The target is a bacterial protein containing a DUF3024 domain. Its binding site spans helix, strand and loop residues, mixing nonpolar side chains with charged ones.

Target sequence: MALSELETARVRKVVGAYVESVRPPAHIRPKLDISFRIGNQSVEIVDVRPVWNGAPGELMEHSVAKATYVRTANQWRVYWLRGNLKWQSYEPAPSVDAIEQFVELVREDAWSCFWG

Starting sequence of the 93-residue minibinder: NHKPVLDALQLIKDMGEYVRKGDKKGSPVLYEDAIDMVEEAMQENADDPEVVAKLDNLKQQIASLYRRYKSMTAQEALDEHEAIMDNAIAAVQ

Backbone model:
């Protein structure tokens, strides 16, 4: 079940504020930036960097963290991206009740799963 | 005449400081981007063998750190990265 317009707006506000607070200074952003994207039932926090040996200006996103909303549980399931590029449940807190708690888990990164 | 090279090296150093301030353990992007930037600087200064030699030495040191950083603490890896960049900047000046 897709996020409602209201739910999407809250996710954009909360995650967007975090992302803006951790973005590098503007002169670094062409080489390394932080962003997010909102999917049908999920939000992903990503880093953005040039494609290695790619064309000038060619960028790629590398997923860092994901929260997927489960409407029947009224919870967000929290995932991190393993080195083999598979999503793994975040074992210290596999689910949280609010998107703000997801952001706090990513900020704290107590198990070094999100930022390395 | 080394201003563009020094600017590129300073940007790599600034990226390392950003990673340190975020209390991150160092990202492959810090090393991969730096290697690309150094290689570009080498190409842009192909007429100056002393600069190319210094940049090649820098590239090898970054590559060595890249191979080792996962076995190091974040502090150790970032300290070595900063030292590598400080030495390279000094050598080019």
């Amino acid at each position: 079940m897709a996020l409602s317009e209201l739910e999407t707006a809250r996710v954009r506000k909360v995650v967007g504020a975090y992302v803006e607070s951790v973005r590098p200074p503007a002169h670094i952003r062409p080489k390394l930036d932080i962003s997010f994207r909102i999917g049908n039932q999920s939000v992903e926090i990503v880093d953005v960097r040039p494609v290695w040996n790619g064309a000038p200006g060619e960028l790629m996103e590398h997923s860092v963290a994901k929260a997927t909303y489960v409407r029947t549980a009224n919870q967000w399931r929290v995932y991190w991206l393993r080195g083999n590029l598979k999503w793994q449940s975040y074992e210290p807190a596999p689910s949280v009740d609010a998107i703000e708690q997801f952001v706090e888990l990513v900020r704290e990164d107590a198990w070094s799963c999100f930022w390395g | 005449n080394h201003k563009p090279v020094l600017d590129a090296l300073q940007l790599i150093k600034d990226m390392g400081e950003y990673v340190r301030k975020g209390d991150k353990k160092g990202s492959p992007v810090l090393y991969e981007d730096a290697i690309d930037m150094v290689e570009e600087a080498m190409q842009e200064n192909a007429d100056d063998p002393e600069v190319v030699a210094k940049l090649d030495n820098l590239k090898q040191q970054i590559a060595s750190l890249y191979r080792r950083y996962k076995s190091m603490t974040a502090q150790e890896a970032l300290d070595e990265h900063e030292a590598i960049m400080d030495n390279a900047i000094a050598a080019v000046q």

All structures and effects on binding described here come from computation, not measurement.

The binder meets the site with two helices and the loop between them. Its first helix lies against the target from Val22 to Leu32, its loop against target Trp115 and Gly116, and its second helix against target Lys31, Leu32, Arg49 and Trp52. Each variant is built from and compared with the current lead, initially the starting design.

The first variant has leucine in place of Val29, a second-helix residue resting on target Leu32 and Arg49. With this substitution, the binder is predicted to grip the target far worse. No reliable bound structure emerges, but the space may be too tight for a longer side chain.

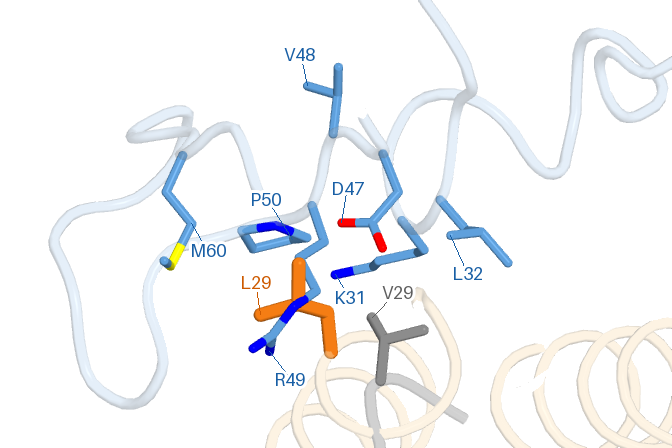
Leucine (orange) in place of binder Val29 (gray), superposed near target Leu32, Asp47 and Arg49 (blue). Dashes in these pictures mark polar contacts in a single prediction; a bond that most other predictions lack is treated as absent in the text.

The next variant has tryptophan in place of Tyr18 and asparagine in place of Glu32. Tyr18, on the first helix, hydrogen-bonds to the target's Val22 backbone and lies against its Arg23, Pro24 and Leu32. Glu32, on the second, forms a salt bridge with target Arg49. Predicted binding comes out far weaker than for the current lead. There is no dependable pose, and the pair alone cannot show which substitution is responsible.

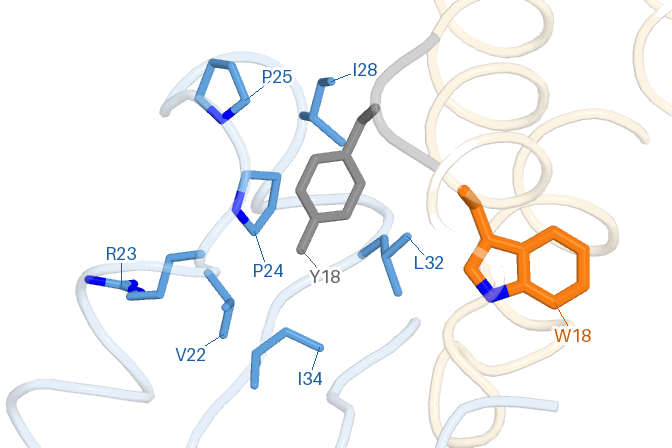
Tryptophan in place of binder Tyr18, superposed near target Val22, Arg23 and Pro24.

Tryptophan in place of Tyr18 now appears alone, leaving the binder's Glu32 intact. For this binder, the substitution is expected to hinder binding severely. The complex is again uncertain, so this change suffices for the loss. The larger ring probably cannot reproduce tyrosine's fit or its hydrogen bond.

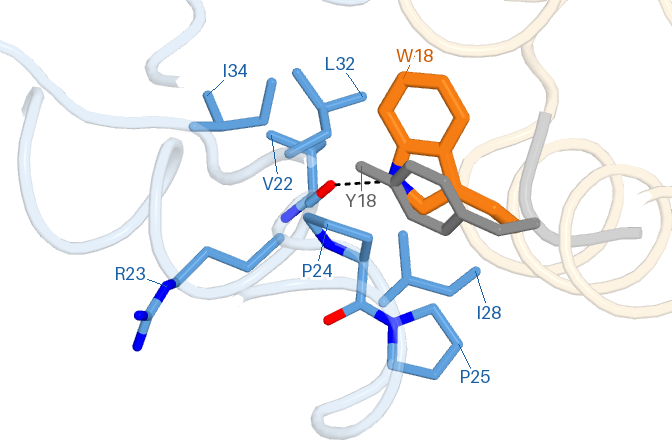
Tryptophan in place of binder Tyr18, beside target Val22, Pro24 and Leu32.

Leucine in place of Tyr18 and aspartate in place of Glu32 alter the same contacts with target Val22 and Arg49. Swap them in and the design ends up a far weaker binder in the prediction, with no settled pose. Leucine lacks the hydroxyl and aspartate has less reach, so either could contribute.

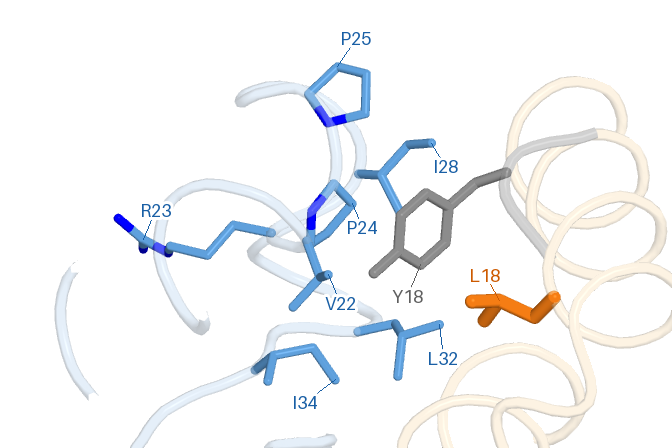
Leucine in place of binder Tyr18, superposed near target Val22, Pro24 and Leu32.

Arginine in place of Gly22 adds a side chain at the end of the first helix, where glycine makes no consistent contact. With it, the binder is predicted to grip the target better, and the variant becomes the current lead. The arginine lies against target Trp115, and binder Lys24 gains a backbone-to-backbone hydrogen bond with that residue. Contact with target Trp52 passes from binder Asp36 to Glu32. Arginine's long chain and flat, charged tip suit an aromatic neighbor, and may steady the adjoining loop.

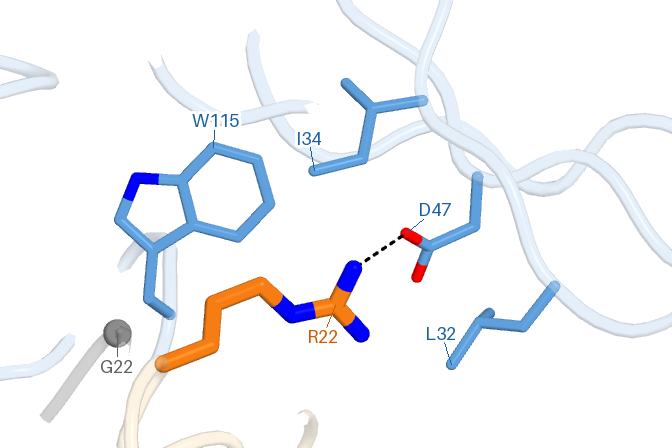
Arginine in place of binder Gly22, beside target Leu32, Asp47 and Trp115.

Glutamate in place of Val19 changes a first-helix residue that only grazes target Leu32. Computed binding comes out weaker than for the current lead. The glutamate rests against that leucine, while the binder's loop loses its backbone bond to target Trp115 and its contact with Gly116. A charge beside a nonpolar side chain is a likely cost.

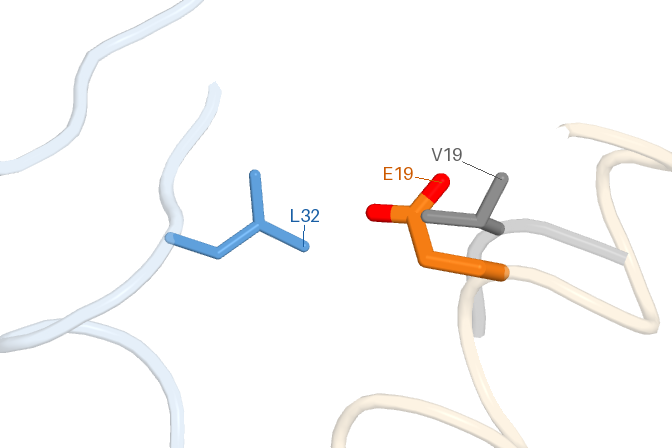
Glutamate in place of binder Val19, beside target Leu32.

Earlier in that helix, asparagine in place of Leu11 replaces a side chain lying against target His27 and Ile28. The substitution is predicted to hinder binding greatly. No trustworthy pose results, perhaps because the strongly polar amide is a poor partner for the isoleucine.

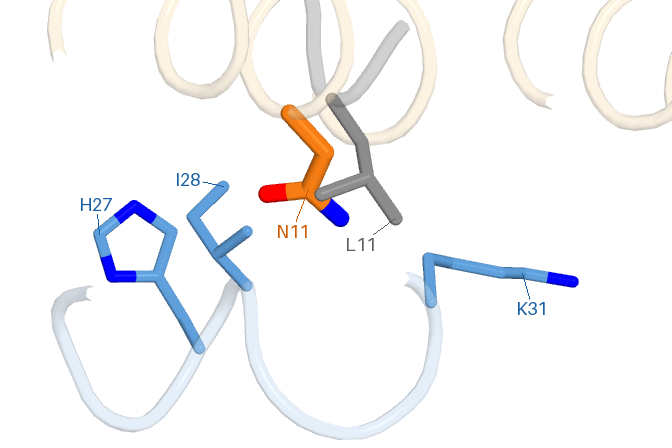
Asparagine in place of binder Leu11, beside target His27, Ile28 and Lys31.

Isoleucine in place of Tyr18 removes the ring that meets target Arg23, Pro24 and Leu32. Swap it in and the modelled design ends up a much weaker binder. Its placement is unresolved, suggesting that nonpolar bulk alone is insufficient here.

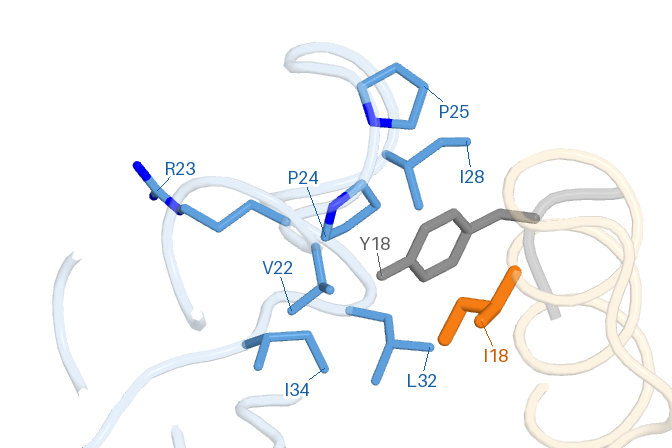
Isoleucine in place of binder Tyr18, beside target Arg23, Pro24 and Leu32.

Methionine in place of Tyr18 presents a flexible chain to the same target residues. With it, the binder is expected to grip the target far worse. No clear complex is predicted, and flexibility apparently cannot make up for the ring and hydroxyl.

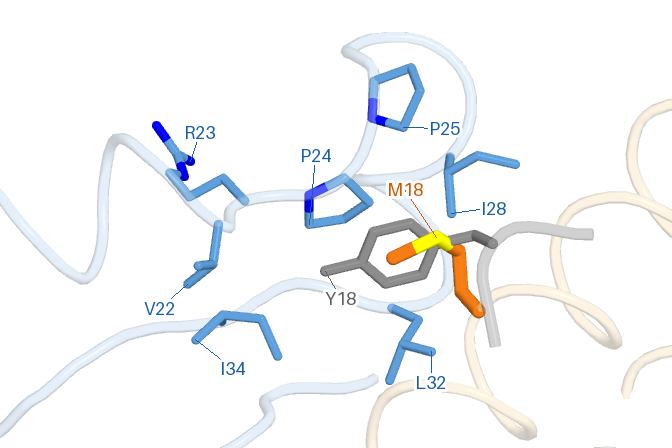
Methionine in place of binder Tyr18, beside target Val22, Pro24 and Leu32.

Aspartate in place of Arg22 reverses the binder's charge beside target Trp115. Predicted binding comes out far weaker than for the current lead, without a reliable pose. Aspartate is probably too short to cover the tryptophan, and nearby target Asp47 may repel it.

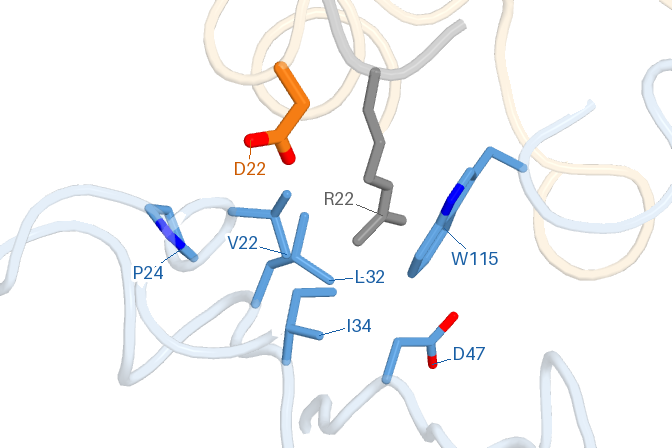
Aspartate in place of binder Arg22, beside target Val22, Asp47 and Trp115.

On the second helix, valine in place of Asp33 changes a residue touching target Pro50. For this binder, the substitution helps predicted binding, and it joins Arg22 in the current lead. The valine meets target Lys31 and Arg49, while binder Val29, Glu32 and Asp36 gain packing against target Asp47, Arg49 and Trp52, respectively. Binder Met15 loses contact with target Lys31, and the loop gives up its backbone bond to target Trp115 and its contact with Gly116. A small nonpolar residue probably lets this helix sit more closely against the hydrocarbon parts of the target's side chains.

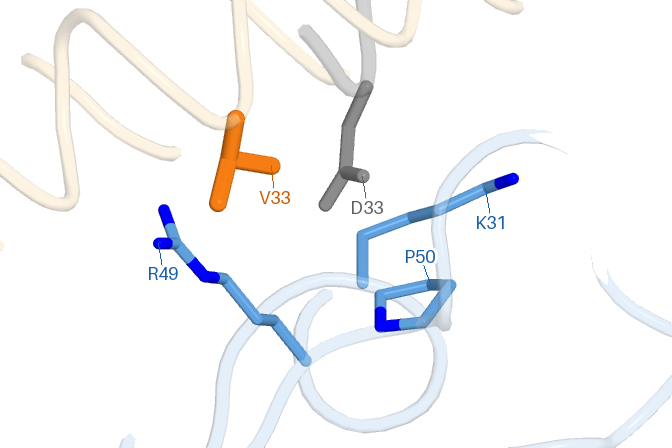
Valine in place of binder Asp33, beside target Lys31, Arg49 and Pro50.

Lysine in place of Tyr18 replaces the residue bonded to target Val22 and resting on Arg23 and Pro24. Swap it in and the design is predicted to end up a far weaker binder. No pose is well defined. Besides lacking the ring, lysine may bring an unwelcome positive charge near the target's arginine.

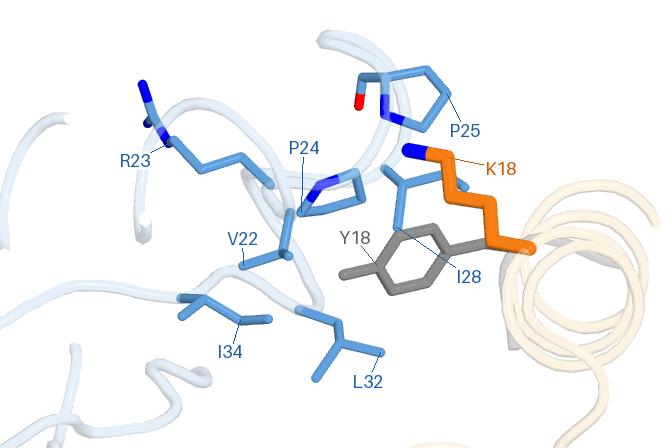
Lysine in place of binder Tyr18, superposed near target Val22, Arg23 and Pro24.

Another variant combines glycine in place of Lys24, a loop residue touching target Trp115, with leucine in place of Asp36, a second-helix residue touching target Trp52. With both, the binder is computed to grip the target better, and both enter the current lead. The glycine makes no consistent contact, while the leucine lies against Trp52. Binder Lys25 gains a hydrogen bond to the target's Asp109 backbone, and binder Val33 shifts from target Arg49 to Pro50. Leucine plausibly suits the aromatic ring, and glycine may ease the turn, but their contributions cannot be separated.

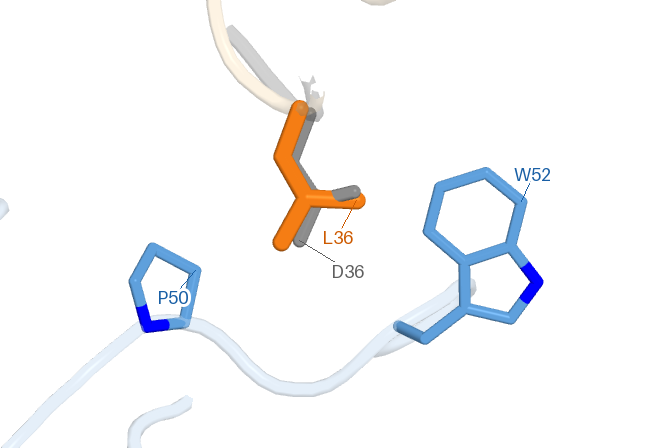
Leucine in place of binder Asp36, beside target Pro50 and Trp52.

Glutamine in place of Tyr18 changes a residue that now packs against target Val22 as well as bonding to it. Modelled binding comes out far weaker than for the current lead. The binder adopts a different pose, with glutamine bonded to the backbone of target Ser21. A hydrogen-bond donor alone seems unable to hold the original arrangement.

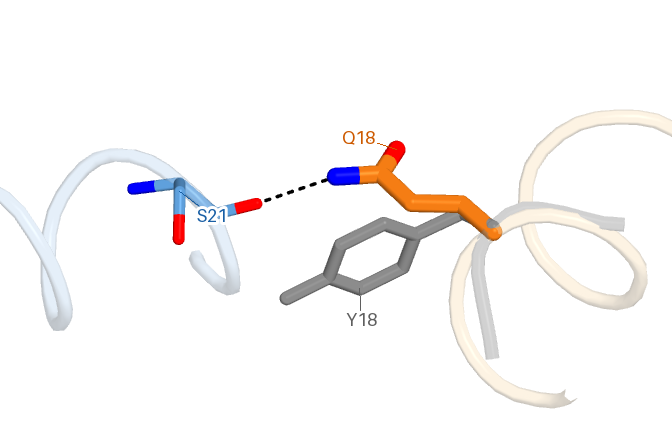
Glutamine in place of binder Tyr18, superposed near target Ser21.

Valine in place of Asp14 replaces a first-helix residue that hydrogen-bonds to target His27 and touches Ile28. The substitution is predicted to hinder binding sharply. The bound structure is uncertain, but valine's side chain cannot form that hydrogen bond, a likely cause.

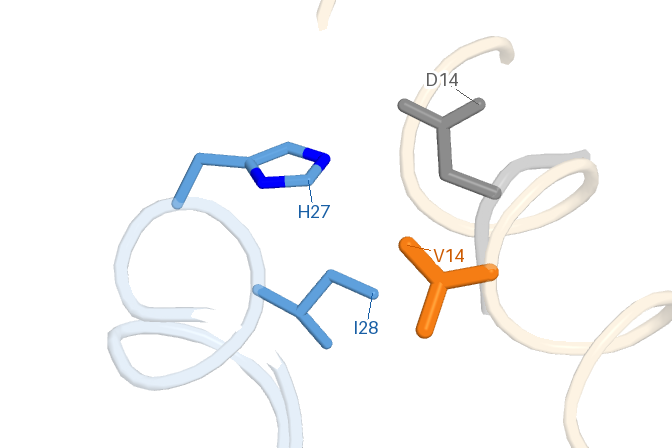
Valine in place of binder Asp14, superposed near target His27 and Ile28.

Glutamate in place of Tyr18, the partner of target Val22, comes with histidine in place of Glu39, a second-helix residue that only brushes target Trp52. Swap these in and the design ends up a much weaker predicted binder. It sits differently, with the glutamate against target Pro25 and the histidine making no lasting contact. The single substitutions at position 18 make loss of tyrosine the likelier cause, though this pair does not isolate it.

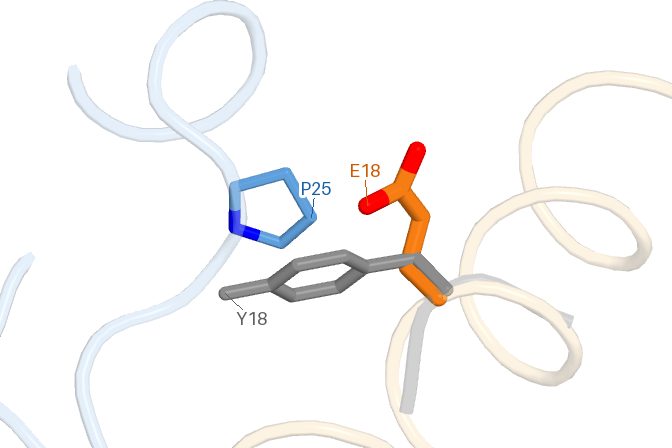
Glutamate in place of binder Tyr18, superposed near target Pro25.

Threonine in place of Leu11 changes the side chain against target His27 and Ile28. With it, the binder is predicted to grip the target about the same, and the current lead stays. Threonine only skims those residues, while binder Asp14 gains packing against His27. Close packing at position 11 thus seems dispensable in this design. Threonine's methyl group may suit the site better than asparagine's amide, although the two variants come from different leads.

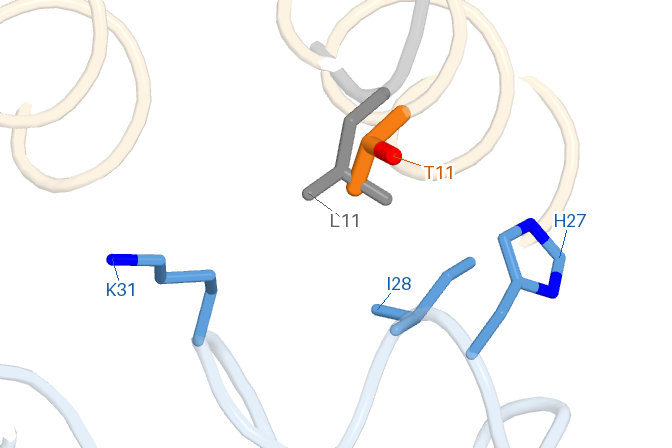
Threonine in place of binder Leu11, beside target His27, Ile28 and Lys31.

Next come tyrosine in place of Lys25 and tryptophan in place of Glu40. The loop lysine hydrogen-bonds to target Asp109 and Ser112, and the second-helix glutamate forms a salt bridge with target Lys31. Computed binding comes out about equal to that of the current lead, so neither is kept. The tyrosine meets target Trp115, and the tryptophan meets target Lys31, Pro50 and Pro56. New packing may roughly offset the lost polar bonds.

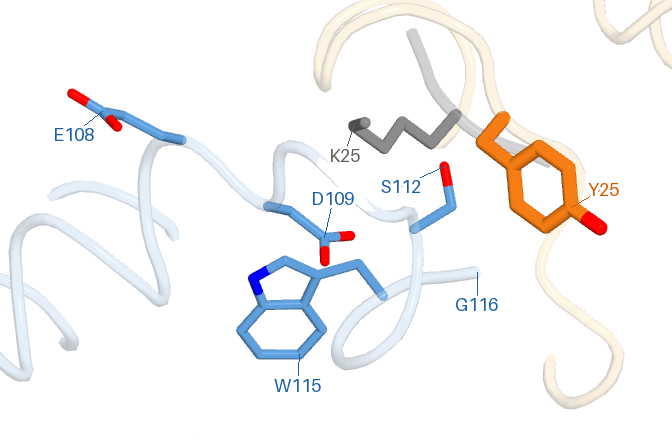
Tyrosine in place of binder Lys25, beside target Asp109, Ser112 and Trp115.

Lysine in place of Ser27 changes the start of the second helix, where serine hydrogen-bonds to the backbone of target Trp115. For this binder, the substitution is expected to help binding, and the variant becomes the current lead. The lysine itself hardly reaches target Trp115 and Gly116. However, binder Gly26 gains a backbone-to-backbone bond with Trp115, binder Lys25 trades its bond to Asp109 for packing against Trp115, and binder Pro28 meets Gly116. The benefit is probably indirect, arising from a reseated loop.

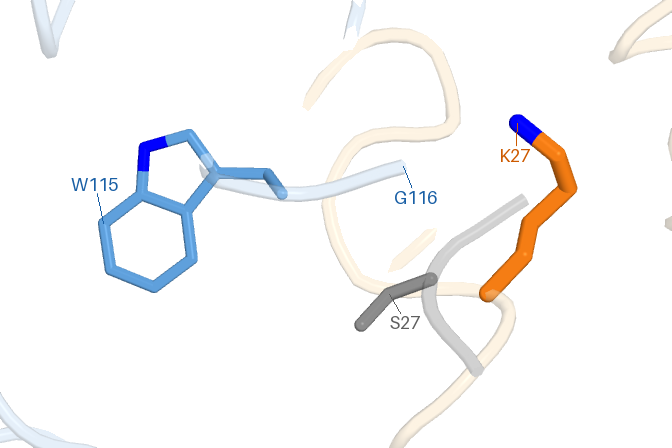
Lysine in place of binder Ser27, beside target Trp115 and Gly116.

This variant is the best overall. It carries Arg22, Gly24, Lys27, Val33 and Leu36, and is predicted to bind far better than the start, with a confidently modelled interface.

Final sequence: NHKPVLDALQLIKDMGEYVRKRDGKGKPVLYEVAILMVEEAMQENADDPEVVAKLDNLKQQIASLYRRYKSMTAQEALDEHEAIMDNAIAAVQ

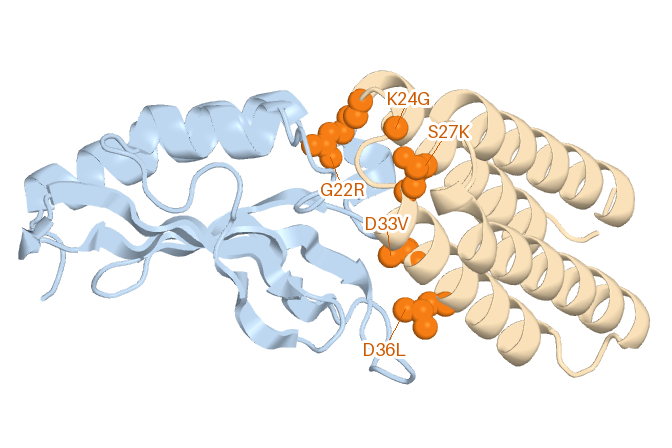
The whole final complex, with the target pale blue, the binder pale orange and side chains that differ from the start as orange spheres.

On the binder's first helix, the predictions favor tyrosine at 18, with its ring against target Arg23, Pro24 and Leu32 and its hydrogen bond to the Val22 backbone. They also favor a hydrogen-bonding aspartate at 14 for target His27, arginine at 22 against target Trp115, and leucine or threonine at 11. The loop fares best with its backbone bonded to target Trp115, as modelled with glycine at 24 and lysine at 27. On the second helix, the preferred design has compact valines at 29 and 33 and leucine at 36 against target Trp52. Its glutamates at 32 and 40 pair with target Arg49 and Lys31, though neither is tested alone.

The predictions argue against replacing the binder's Tyr18, whether with an aliphatic, polar, charged or larger aromatic residue. They also disfavor negative charge at 19 or 22, asparagine at 11, valine at 14 and the extra length of leucine at 29.